Designing a nanobody against molybdopterin-guanine dinucleotide biosynthesis protein A

The target is a protein from Cyanophyceae annotated as molybdopterin-guanine dinucleotide biosynthesis protein A, possibly a single domain of it. Its binding site consists mainly of helices and adjoining loops.

Target sequence: MLKDIIQVIPKENYKLYLNFEDNCEGVVDISQLVEFSGIFAPLQDLNYFQTVKVNPEWGTIYWSNGADLDSDVLYSVVISSSLDQ

Starting nanobody: QVQLQESGGGLVQAGGSLRLSCAASGTSITIIFSGWYRQAPGKERELVASIFDDGRTNYADSVKGRFTISRDNAKNTVYLQMNSLKPEDTAVYYCAVAARDRSGPRAYRLYWGQGTQVTVSS

Folding the sequences together gives this model.
């Protein structure tokens, strides 16, 4: 179930608004999906966290230090939340 | 490294019931999300039911009232109880979990089962 991320907008705290190629959209709390250690340690700094970008070739989000997140987890969380009442 | 073992699929007549199981194994795993997906021939895989680590559940409209997702945390196993089955429920059903293995990456990853066929005859 590979849906490319086409837009990312940082929100307050560690939340990101994500829009996918099928127009599914939602807000995900990244602090629930990563441990802020290793390559993810710089993301704990909110100024750095907010520099996230979309990689349009792979449909992922990434940070300049090489940290990235696969769209599969993000999409699964977003669509699961959208199935709600 | 997380591995998933699915079971419970098969052939059933319309109106019947099946219970799917998905057991997750790995070293010191933590699971935040478990879901059941299905894919019919020529169609995209769709999320059918999900359960978060806080117990919140979600269902696709097409299965509400008929399917129930549940989990057994002691066994790291998620279940899908499928009642009042219809021919349109025929698909390969996939278990997926967002999990972290203590020896692996520091981010949750989505792991998939091999799929189990559910066939509902009219």
């Amino acid at each position: 179930m590979l849906k490319d991320i086409i837009q990312v907008i940082p929100k307050e705290n560690y939340k990101l608004y994500l829009n996918f190629e099928d127009n599914c959209e939602g807000v995900v709390d990244i602090s629930q999906l990563v441990e802020f250690s290793g390559i993810f340690a710089p993301l704990q700094d909110l100024n750095y966290f907010q520099t996230v970008k979309v990689n349009p070739e792979w449909g992922t989000i990434y940070w300049s230090n090489g940290a990235d997140l696969d769209s599969d987890v993000l999409y699964s969380v977003v669509i699961s939340s959208s199935l709600d009442q | 490294q997380v591995q998933l073992q699915e079971s419970g699929g098969g052939l059933v007549q319309a109106g019947g019931s099946l219970r799917l199981s998905c057991a997750a194994s790995g070293t010191s795993i933590t699971i935040i999300f478990s879901g059941w997906y299905r894919q019919a021939p020529g169609k995209e895989r769709e999320l059918v039911a999900s359960i978060f680590d806080d117990g919140r559940t979600n269902y696709a409209d097409s299965v509400k009232g008929r399917f129930t997702i549940s989990r057994d945390n002691a066994k790291n196993t998620v279940y899908l109880q499928m009642n009042s089955l219809k021919p349109e429920d025929t698909a390969v059903y996939y278990c997926a979990v967002a999990a972290r293995d203590r020896s692996g990456p520091r981010a949750y990853r989505l792991y998939w089962g091999q799929g189990t066929q559910v066939t509902v005859s009219s």

Residues are numbered sequentially along each chain, without an antibody scheme. All structures and outcomes here are computed predictions, not experimental measurements.

Initially, the binder's CDR1, CDR2 and framework gather around the target's helical S76, I79 and S80, while CDR3 runs alongside target L33 and E35. Each variant carries one binder mutation and is compared with the parent sequence, the best design so far.

F33L leaves the binder's predicted hold on the target much tighter. In CDR1, phenylalanine packs against target S76 and S80; leucine keeps both and adds V77. The smaller, flexible side chain probably fits this helix surface better, even though binder Y37 and N58 each give up a hydrogen bond. This variant becomes the parent sequence.

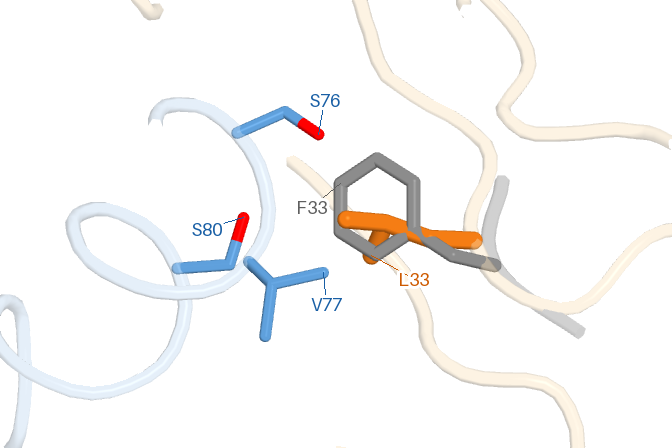
F33L beside target S76, V77 and S80, with the old side chain gray, the new one orange and target residues blue. In every panel, a dashed line is a polar contact in that particular model; the text follows the consensus of the predictions, so the two can differ.

With A98V included, the binder is expected to track the parent sequence closely. This CDR3 alanine rests against target V73, whereas valine only grazes V73 and S76, so the extra bulk seems to add no useful packing. Alanine stays.

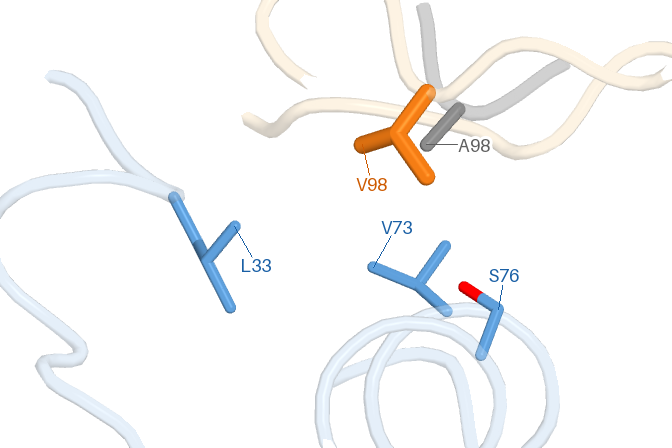
A98V with target L33, V73 and S76.

From what the model says, L33I likely diminishes binding. The binder's isoleucine still meets target V77 and S80 but loses S76. Branching next to the backbone may keep it from following the helix as leucine does.

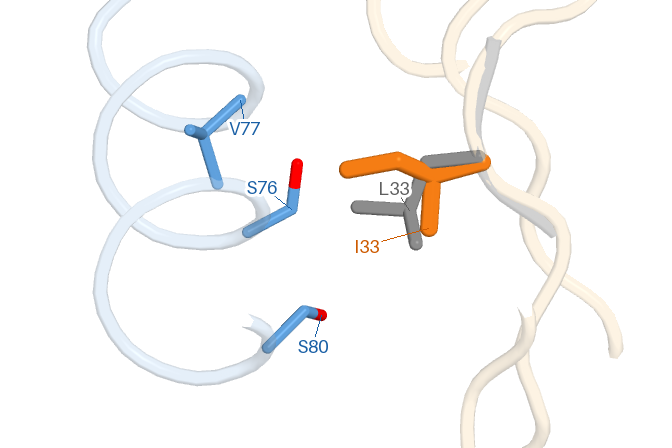
L33I with target S76, V77 and S80.

R106H leaves the modelled hold essentially unchanged. The CDR3 arginine forms a salt bridge with target E35, which histidine replaces with hydrogen bonds to E35 and S37. Both pack on target F40 and pair backbone to backbone with E35, suggesting that the charge is dispensable. The parent sequence keeps arginine.

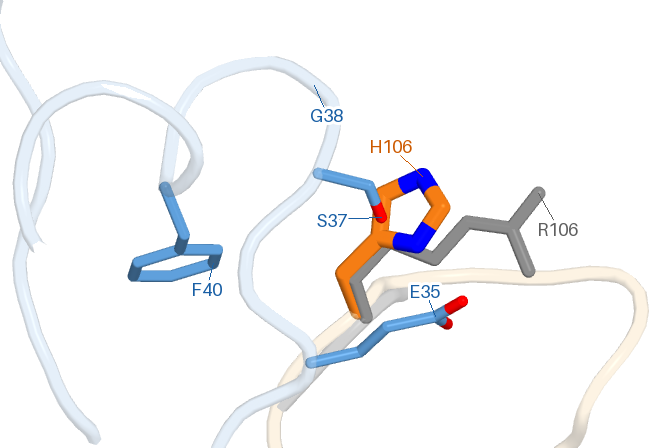
R106H with target E35, S37, G38 and F40.

As long as L33Y is included, the binder is predicted to fall far short of the parent sequence. Leucine fits against target S76, V77 and S80, but tyrosine yields no reliable binding arrangement. Crowding by its ring and hydroxyl is a plausible, unconfirmed cause.

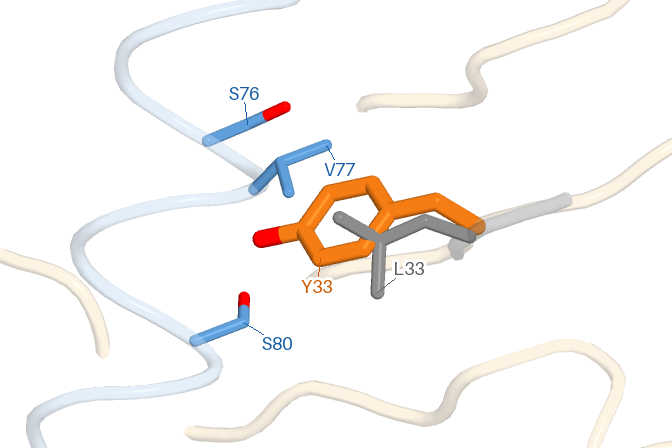
L33Y laid onto the parent's pose, with target S76, V77 and S80.

According to the model, L110G likely diminishes binding greatly. This CDR3 leucine packs on target D72, V73 and S76, and its backbone hydrogen-bonds to D70. Glycine retains only a glancing touch on V73, presumably leaving the patch uncovered and the loop more mobile.

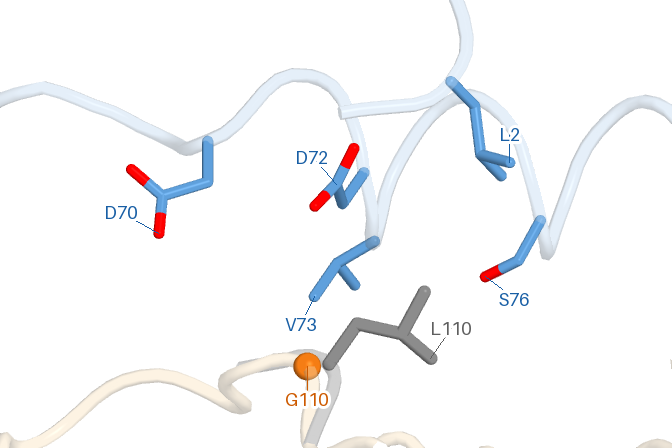
L110G with target L2, D70, D72, V73 and S76.

N58E loosens the predicted hold. In CDR2, asparagine hydrogen-bonds to the backbone of target S80. Glutamate packs on S80 and L83, but cannot donate that bond and brings negative charge near target D84. Both changes probably count against it.

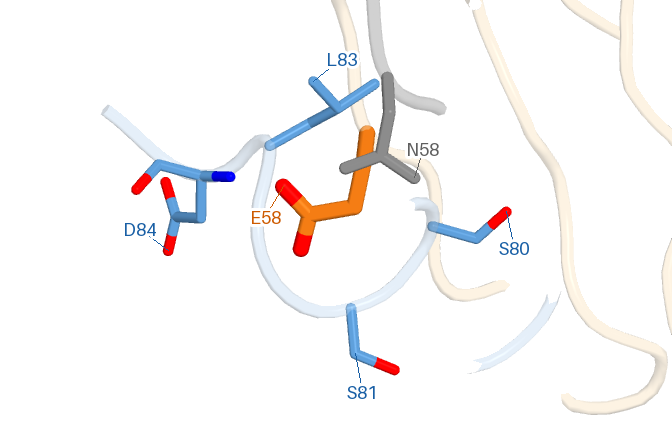
N58E with target S80, S81, L83 and D84.

Carrying F52I, the binder is expected to underperform the parent sequence by a wide margin. The CDR2 phenylalanine lies against target S80, while isoleucine makes no lasting contact. Hydrophobicity alone appears insufficient without the ring's reach and shape.

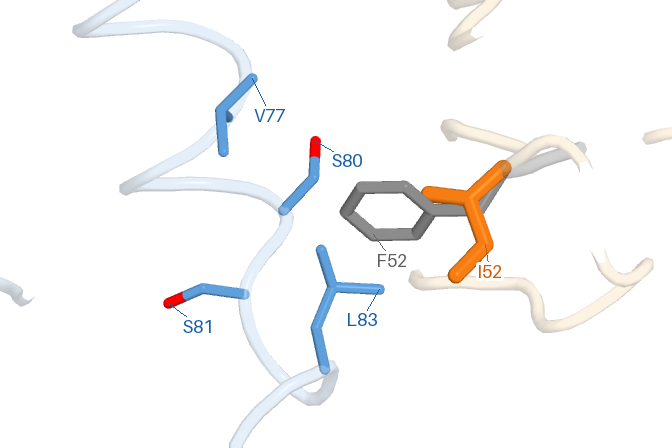
F52I with target V77, S80, S81 and L83.

The model indicates that F52D likely weakens binding sharply. Short, charged aspartate gives up the packing on target S80 and finds no stable partner. Neighbouring binder N58 also loses its packing on S80, so the disturbance seems to spread.

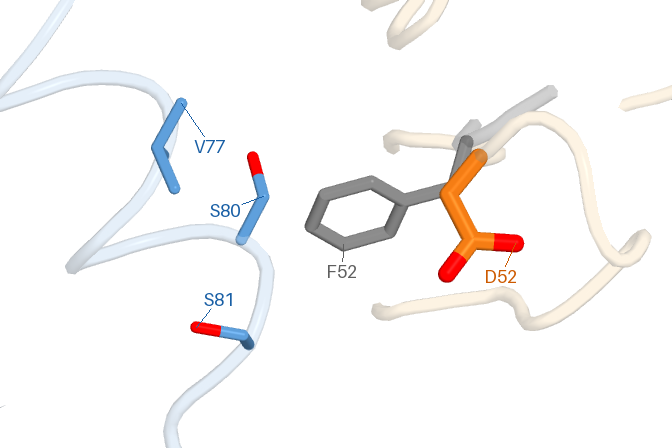
F52D with target V77, S80 and S81.

L110D leaves the computed hold far looser. Where leucine covers target D72, V73 and S76, aspartate gives no dependable model of the complex. It removes a nonpolar side chain and would place negative charge near target D70 and D72, a likely source of repulsion.

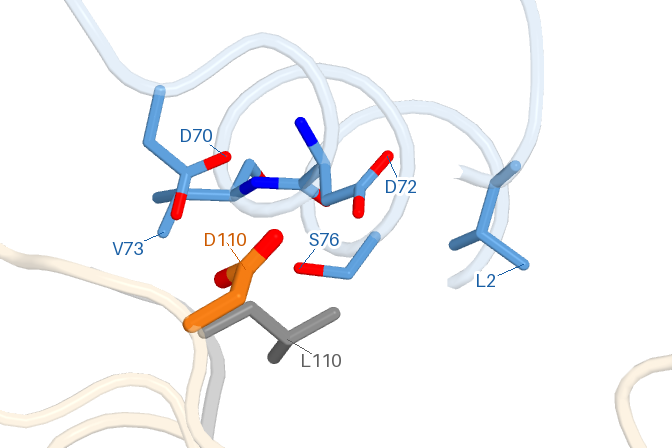
L110D laid onto the parent's pose, with target L2, D70, D72, V73 and S76.

With A107Y in place, the binder is predicted to keep pace with the parent sequence. Alanine and tyrosine at this CDR3 position both pack on target V34 and F40. There appears to be room for a ring, but it gains no new partner, and alanine is retained.

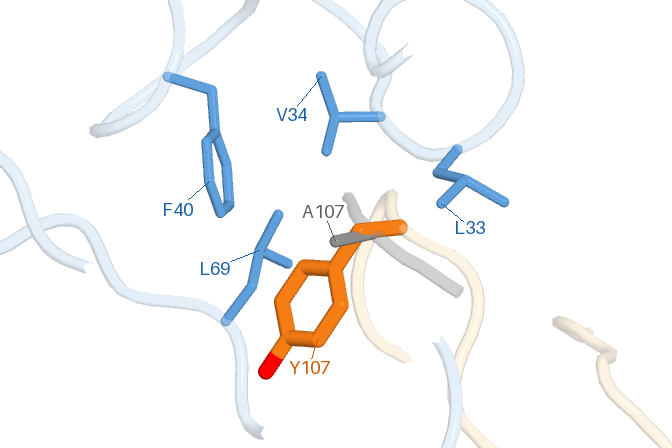
A107Y with target L33, V34, F40 and L69.

Going by the model, F52H likely reduces binding. Histidine trades phenylalanine's packing on target S80 for a hydrogen bond to its backbone. The loss is milder than with isoleucine or aspartate, which suggests that a polar ring is a partial substitute.

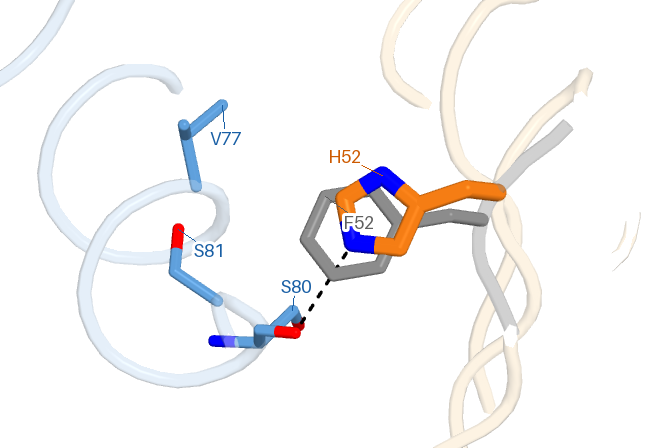
F52H with target V77, S80 and S81.

Y108Q makes the predicted hold looser. Both residues at this CDR3 position pack on target L33 and hydrogen-bond to it through the backbone, so their own contacts do not explain the drop. Binder L110 loses its bond to target D70, but that also happens with A107Y at no apparent cost.

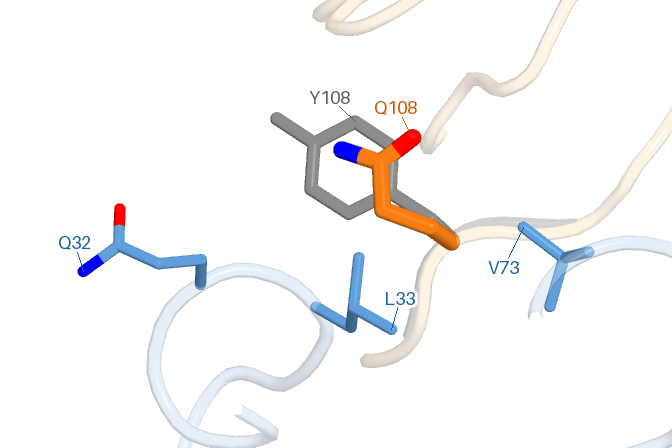
Y108Q with target Q32, L33 and V73.

When it includes R106P, the binder is expected to outbind the parent sequence. Proline gives up arginine's salt bridge but keeps the backbone hydrogen bond to target E35 and the packing on E35 and F40. Binder R100 now packs on E35 too. Since histidine brings no such gain, proline's rigidity may help by holding CDR3 in its bound shape. This variant is the new parent sequence.

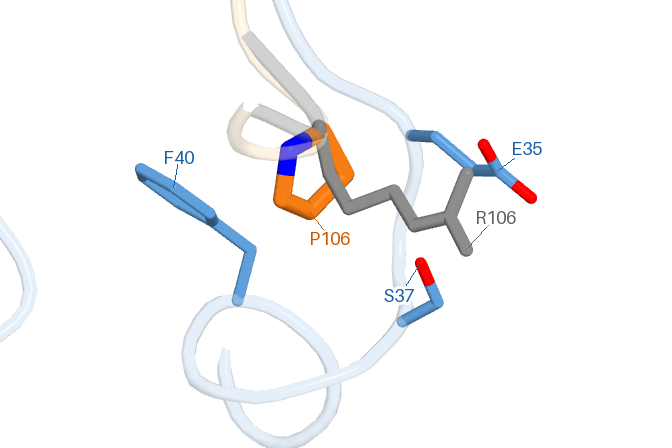
R106P with target E35, S37 and F40.

From what the model says, L33N likely diminishes binding severely. The binder's asparagine hydrogen-bonds to target S80 but loses leucine's packing on S76, V77 and S80. The two side chains are similar in size, so nonpolar character seems to matter here.

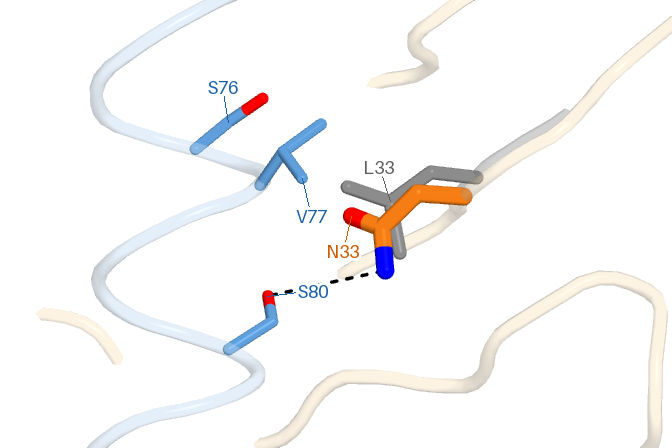
L33N with target S76, V77 and S80.

A107V leaves the modelled hold about as it was. In this parent sequence alanine touches target F40, and valine reaches V34 as well. As with tyrosine, a larger side chain appears tolerated but unrewarded, so alanine remains.

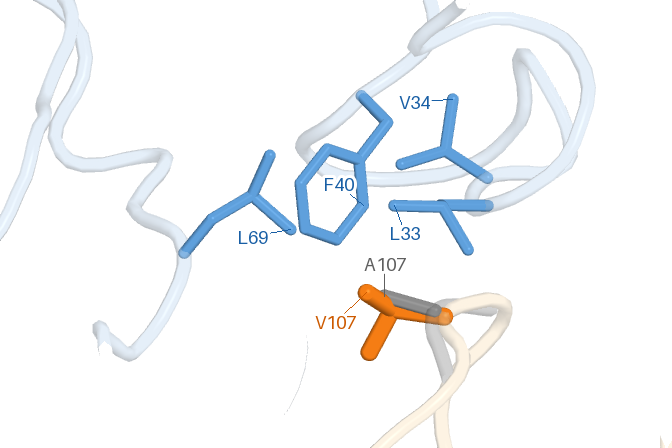
A107V with target L33, V34, F40 and L69.

The best design overall combines F33L and R106P. It is predicted to bind far better than the starting nanobody, and its interface is modelled with confidence.

Final sequence: QVQLQESGGGLVQAGGSLRLSCAASGTSITIILSGWYRQAPGKERELVASIFDDGRTNYADSVKGRFTISRDNAKNTVYLQMNSLKPEDTAVYYCAVAARDRSGPPAYRLYWGQGTQVTVSS

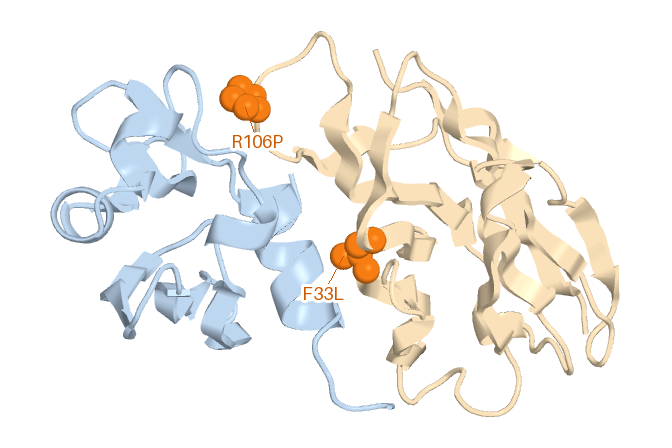
The final complex, with the target pale blue, the binder pale orange and the side chains that differ from the start as orange spheres.

Along the target's helical surface, the predictions favor well-fitted nonpolar side chains, even against serines. Binder position 33 does best with leucine across target S76, V77 and S80, position 52 with phenylalanine against S80, and position 110 with leucine over D72, V73 and S76. Asparagine is preferred to glutamate at binder position 58, and in the final model it hydrogen-bonds to the backbone of target I79.

Beside target L33, E35 and F40, the predictions favor a CDR3 that pairs with the target's backbone, with proline at binder position 106 and tyrosine at 108. Binder position 107 accepts small or large side chains, and 98 accepts alanine or valine. The final model also has salt bridges from binder R100 to target E35 and from binder E44 to target K3, though no variant tests them.

The predictions argue against aromatic bulk or branching next to the backbone at binder position 33, losing the ring at 52 or the side chain at 110, and adding negative charge near target D70, D72 or D84. At binder positions 33 and 52, they favor keeping nonpolar packing over exchanging it for a hydrogen bond.